The target is Stage 0 sporulation protein A homolog, from Lachnospiraceae.

Target sequence: MKRILILEDNVKTLTSLEKMIREISPEIITFPVQTYEEACVCAVKQQIDIFILDIILNTKQPGDTSGLAFAREMRNYKKYQLTPMIFITVLADPELYAYRELHSFGYLEKPFSMEEARKLVIKALENTVPVEKEKTIWLRKDGILFAVPLHKVICVETRNHILSIYLQDELLEIPYITIKEFMSEADGFGFFQCSRSTLVNKNYIKSVDMINRYISFRGTDKIVEVGLVYRKKFVREMKNG

Starting minibinder: SEDEEEREDIREAAKFFLRNGHFLFAAVLIEANGLSEEEVREMADDMDPEEYEEAMEKARKLAETAAEILKRVERR

Every structure and binding outcome here comes from computation, and none has been measured.

## Variant 1: D9->E/F16->E

Problem: In which direction does D9->E/F16->E in the binder push predicted binding?

Solution: Downward, so the starting sequence remains the working design. In the binder's first helix, D9 forms a salt bridge with target K78, and F16 rests against target N76. With both replaced, the binder cannot be placed reliably, and neither replacement can be blamed alone.

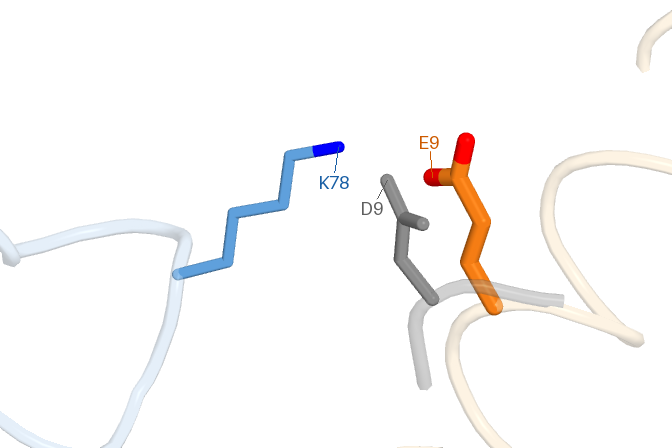
D9->E beside target K78, with the old side chain gray, the new one orange and target residues blue. The close-ups each come from a single predicted structure, whose polar contacts are dashed; only those that persist from model to model count as bonds in the text.

## Variant 2: A32->H

Problem: Does A32->H improve binding, or is it a liability?

Solution: It's a predicted liability. A32, in the binder's second helix, touches target K45, while the variant has no dependable docking position. Histidine may be an awkward fit where alanine's methyl group suffices.

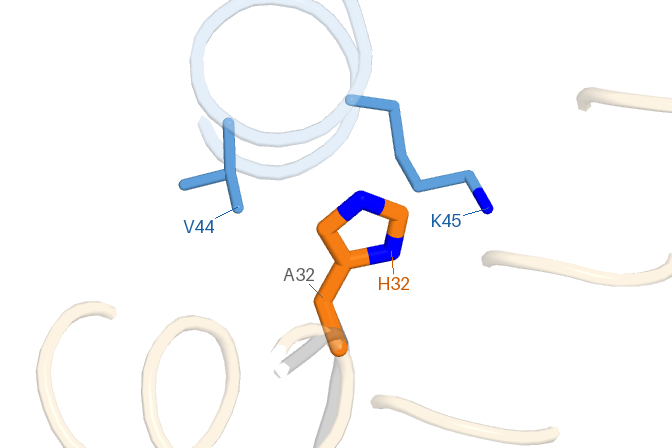
A32->H overlaid on the earlier pose, near target V44 and K45.

## Variant 3: F16->Q

Problem: For binding to the target, is F16->Q an upgrade or a downgrade?

Solution: A computed downgrade. Flexible, polar glutamine replaces the ring lying against target N76, and the binder's placement becomes uncertain. The ring seems to help steady this version of the interface.

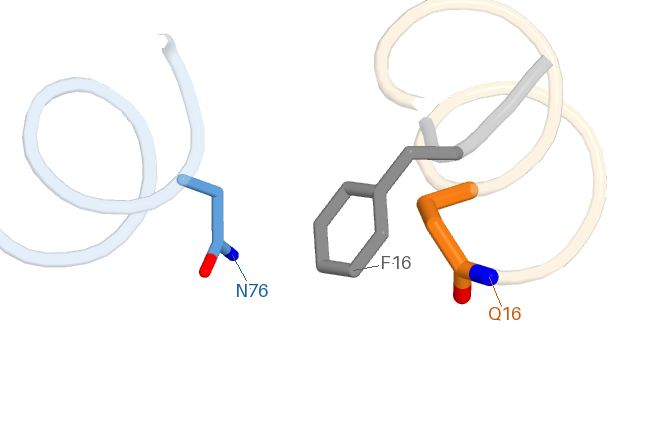
F16->Q beside target N76.

## Variant 4: F25->S

Problem: True or false: the F25->S variant binds less tightly than the working design.

Solution: True, and the predicted loss is large. From the binder's second helix, F25 nestles among target C40, V44, M74 and Y77. Serine yields no convincing complex, probably because it is too small and polar to fill this hydrophobic pocket.

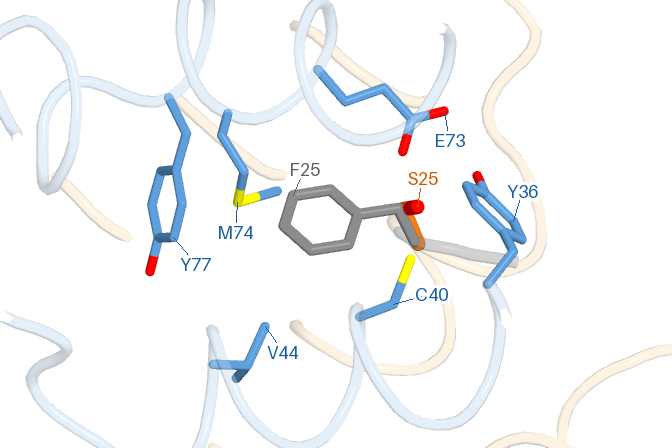
F25->S overlaid on the earlier pose, among target Y36, C40, V44, E73, M74 and Y77.

## Variant 5: N20->H

Problem: Does N20->H improve complementarity at the interface?

Solution: Yes, predicted binding improves, and this becomes the working design. Neither side chain at this first-helix position touches the target consistently, so the cause is unclear. Elsewhere, binder F25 gains target E73 and binder L62 reaches target E37 and V41, while binder V28, I69 and L70 give up contacts with those last two residues.

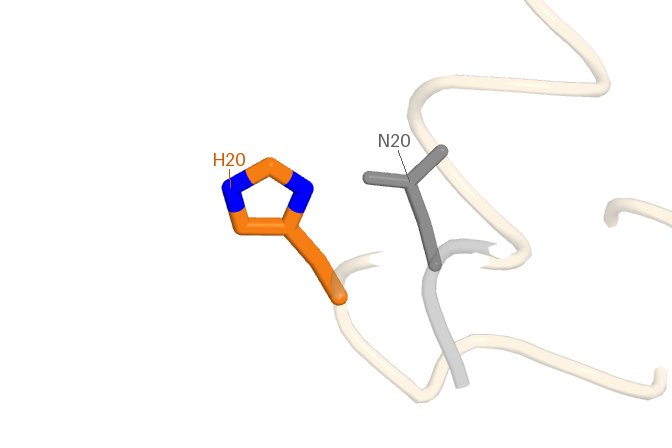
N20->H, with no target residue close enough to draw.

## Variant 6: H22->M

Problem: How does H22->M affect the binder's recognition of the target?

Solution: Modelled recognition suffers badly. H22, in the loop between the binder's first two helices, lies against target E73 and hydrogen-bonds to it. Methionine cannot donate that bond, which may explain why no reliable arrangement emerges.

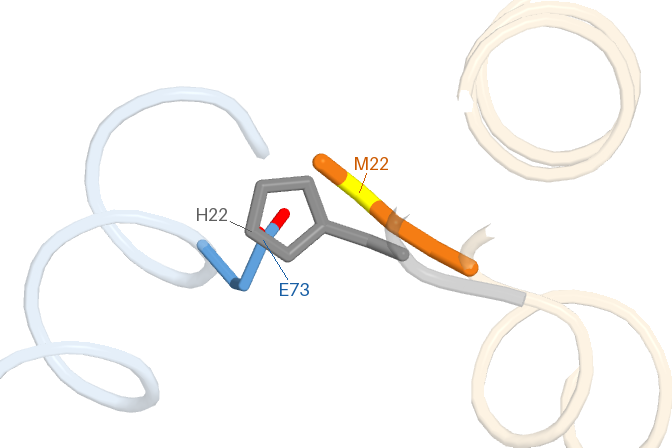
H22->M beside target E73.

## Variant 7: I69->A

Problem: In which direction does I69->A push predicted binding?

Solution: Upward, and the replacement is kept. In the binder's fourth helix, I69 touches target E38, whereas alanine meets target E37 as the binder shifts. Binder V28 and L70 regain target V41, and binder V73 meets target E38. In exchange, binder L62 loses its contacts and L70 leaves target C42. The smaller side chain may let the helices settle more comfortably.

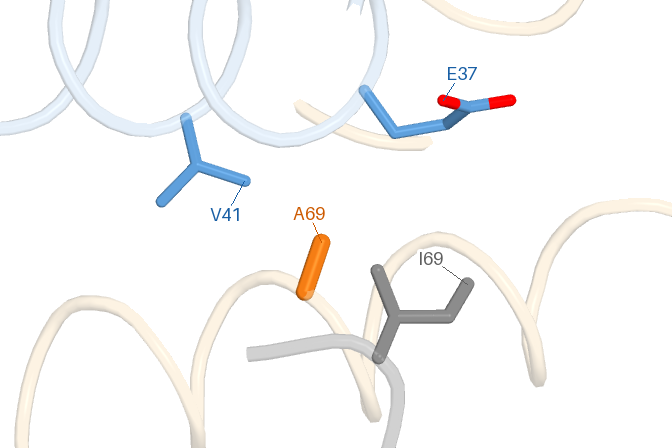
I69->A near target E37 and V41, with the old binder overlaid on the new pose.

## Variant 8: F16->Q

Problem: With H20 and A69 in the binder, does F16->Q improve binding, or is it a liability?

Solution: It's predicted to be a serious liability. Phenylalanine leans on target N76, but glutamine finds no lasting partner. This edge of the interface apparently still depends on the ring.

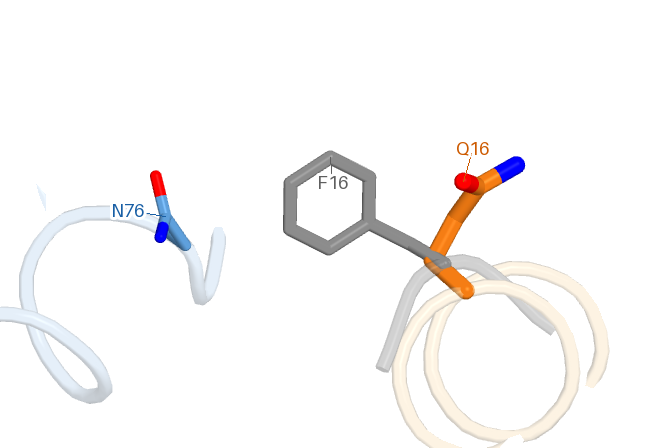
F16->Q next to target N76.

## Variant 9: H22->M/L24->M/L70->I

Problem: Is H22->M/L24->M/L70->I an upgrade or a downgrade for binding?

Solution: A predicted upgrade, and all three replacements carry forward. Binder M22 lacks the hydrogen bond but lies against target E73 and Y77. Binder M24 keeps target Y36 and E37 and adds C40, while binder I70 keeps target V41 and loses K45. Binder F25 also reaches target F70, as binder A13 and F17 shed contacts.

H22->M alone is harmful in an earlier design, so context matters. The longer reach of M24 may compensate, but its contribution is not isolated.

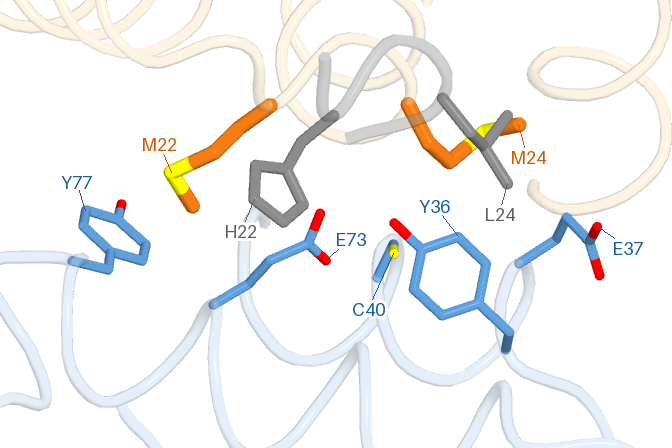
L24->M and H22->M with target Y36, E37, C40, E73 and Y77.

## Variant 10: A32->H

Problem: True or false: the A32->H variant binds less tightly than the current working design.

Solution: True, it is expected to bind less tightly. Histidine touches target K45 just as alanine does, so the extra bulk brings no new partner. Both tests suggest that the smaller residue suits this spot.

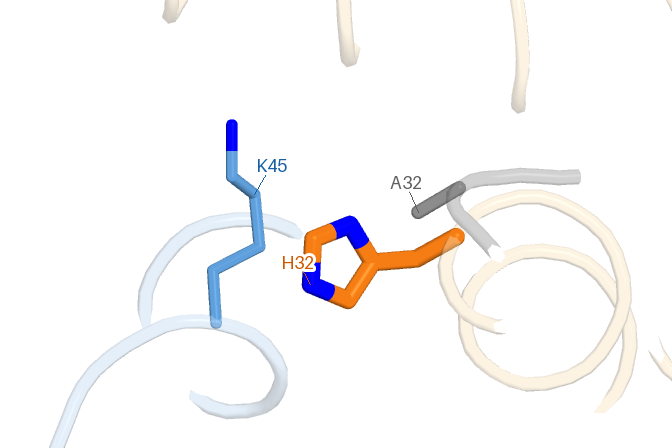
A32->H beside target K45.

## Variant 11: F25->L/R72->E/R76->W

Problem: Does F25->L/R72->E/R76->W improve the fit to the target?

Solution: No, predicted binding worsens sharply, and the binder has no trustworthy placement. Binder R72 and R76 both form salt bridges with target E38, and R76 also hydrogen-bonds to the backbone of target P32. The variant removes both positive charges, adds a negative one and shrinks the pocket residue F25. Any of these could contribute.

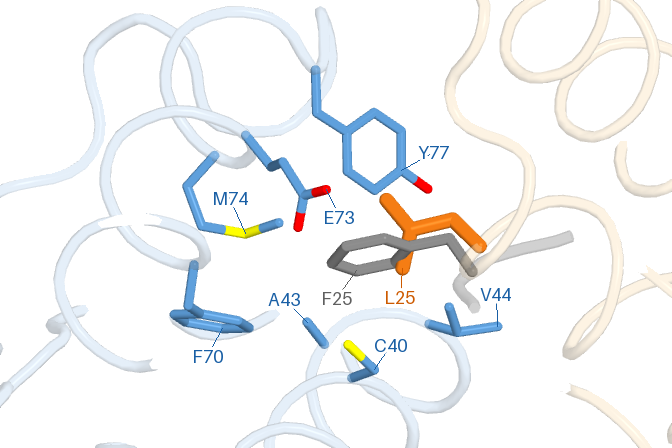
F25->L overlaid on the earlier pose, among target C40, A43, V44, F70, E73, M74 and Y77.

## Variant 12: L29->M

Problem: What does L29->M do to recognition of the target?

Solution: Predicted recognition looks essentially the same, and the working design keeps leucine. Either side chain reaches from the binder's second helix to target V44, suggesting that both supply enough hydrophobic surface.

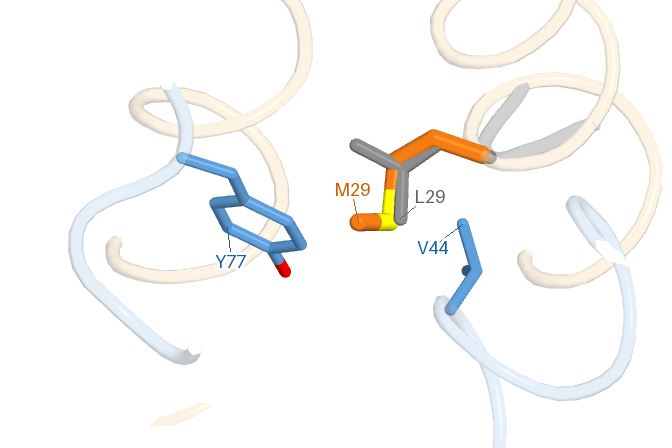
L29->M near target V44 and Y77, with the old binder overlaid on the new pose.

## Variant 13: R11->A/F16->Q

Problem: In which direction does R11->A/F16->Q push predicted binding?

Solution: Upward, and both replacements join the working design. Binder position 11 has no stable target contact before or after. Binder F16 rests on target N76 and Y77, whereas Q16 only grazes N76. However, binder H20 and M22 now reach target N76, and binder F25 reaches target Y77.

These neighbours may cover for the ring, whose removal hurts earlier designs. Whether R11->A or the previous replacements make that possible is unresolved.

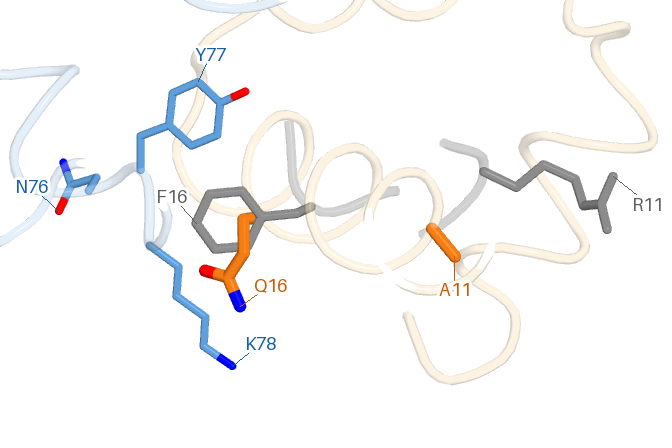
F16->Q and R11->A with target N76, Y77 and K78.

## Variant 14: F25->N/L29->Q

Problem: Does F25->N/L29->Q improve binding, or is it a liability?

Solution: It's a computed liability. Binder N25 retains target C40 and V44 but loses F70, E73, M74 and Y77, and binder Q29 merely brushes target V44. Polar amides probably cover this greasy patch poorly, and a new contact between binder T65 and target E37 does not make up the difference.

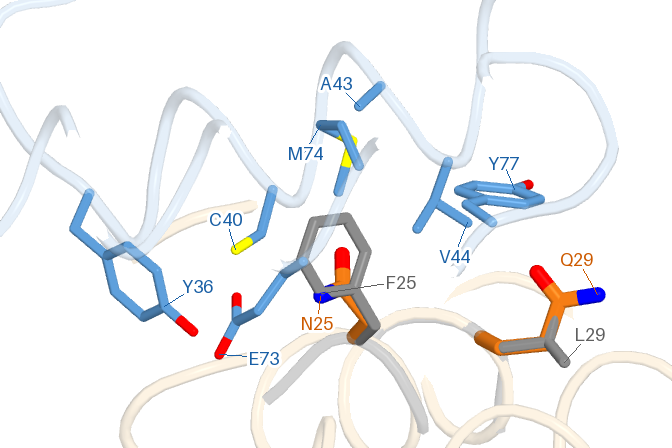
F25->N and L29->Q among target Y36, C40, A43, V44, E73, M74 and Y77.

## Variant 15: F17->L/F25->T/I70->L

Problem: For binding, is F17->L/F25->T/I70->L an upgrade or a downgrade?

Solution: A large predicted downgrade. Binder T25 hydrogen-bonds to target E73 and touches Y77 but leaves the rest of the pocket. Binder L17 keeps target Y77 and loses V44, while binder position 70 still meets target V41. The new hydrogen bond seems a poor trade for two aromatic rings.

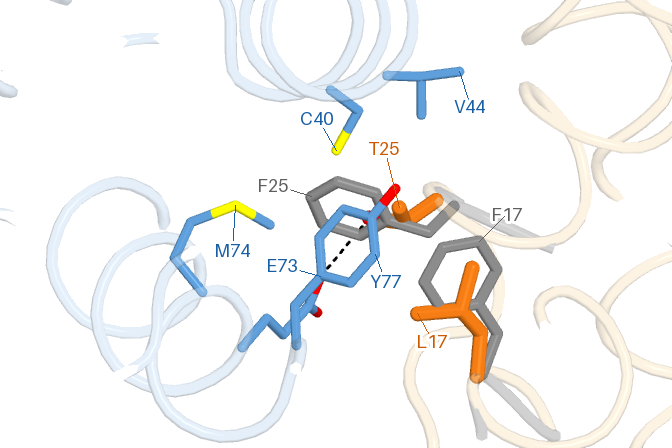
F25->T and F17->L near target C40, V44, E73, M74 and Y77, with the old binder overlaid on the new pose.

## Variant 16: F25->P/A32->H

Problem: True or false: the F25->P/A32->H variant binds less tightly than the working design.

Solution: True, modelled binding is far weaker. The binder docks differently, with P25 against target Y36 and E73, and its position 32 leaves target K45 to hydrogen-bond with target E37. Proline lacks phenylalanine's reach and may also disturb the second helix.

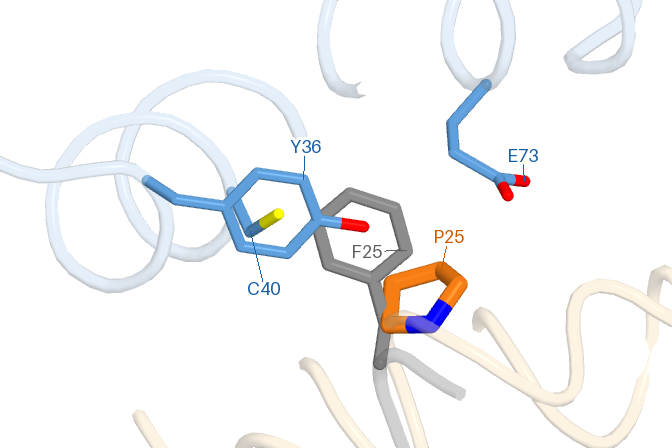
F25->P near target Y36, C40 and E73, with the old binder overlaid on the new pose.

## Variant 17: F25->P/E74->D

Problem: Does F25->P/E74->D improve complementarity with the target?

Solution: No, predicted binding is much worse. The docking changes again, with binder P25 against target Y36 and E73. Binder E74 forms a salt bridge with target K45 that the shorter aspartate does not maintain. Proline, shared with the previous variant, is the likelier culprit, though it is never tested alone.

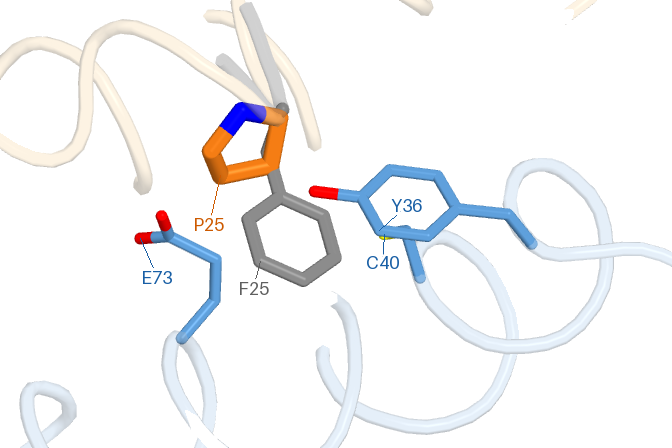
F25->P beside target Y36, C40 and E73, with the old binder superimposed on the new pose.

## Variant 18: V40->A

Problem: How does V40->A affect the binder's recognition of the target?

Solution: Predicted recognition suffers, so valine stays. Neither residue at this third-helix position keeps in touch with the target, so contacts do not explain the loss. Valine might support the binder's own fold.

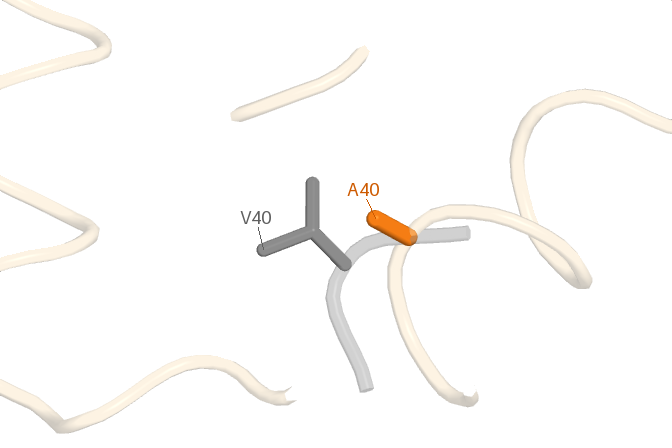
V40->A, with no target residue near enough to show.

## What the target wants

The best design is variant 13, predicted to bind far better than the start. It carries R11->A/F16->Q/N20->H/H22->M/L24->M/I69->A/L70->I.

Final sequence: SEDEEEREDIAEAAKQFLRHGMFMFAAVLIEANGLSEEEVREMADDMDPEEYEEAMEKARKLAETAAEAIKRVERR

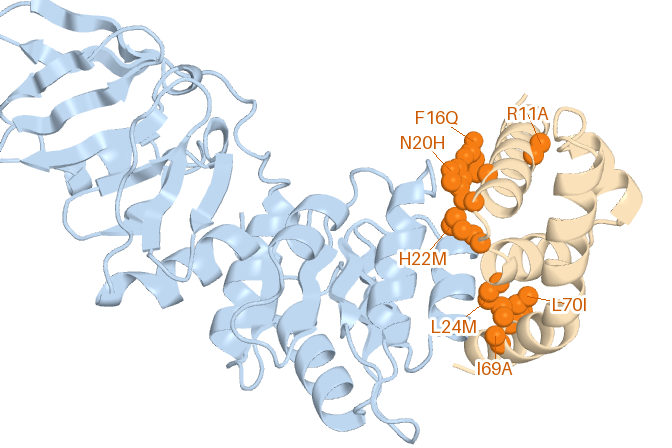
The final complex, with the target pale blue, the binder pale orange and side chains that differ from the start as orange spheres.

The predictions favor a hydrophobic centre built on binder F25, whose ring sits among target C40, V44, F70, E73, M74 and Y77. Around it, binder F17, V28, L29, I70 and V73 cover target V41, C42 and V44, with methionine also acceptable at 29. Binder M24 reaches target Y36, E37 and C40, and small alanines are preferred at binder positions 32 and 69.

At the rim, the favored design pairs binder R72 with target E38, binder E74 with target K45, and binder R76 with the backbone of target P32. Binder H20 and M22 cover target N76, though M22 and Q16 succeed only alongside other replacements.

The predictions argue against histidine at binder position 32 and alanine at 40. Above all, they favor keeping F25: every variant that puts a smaller or polar residue there, alone or with other replacements, fares worse.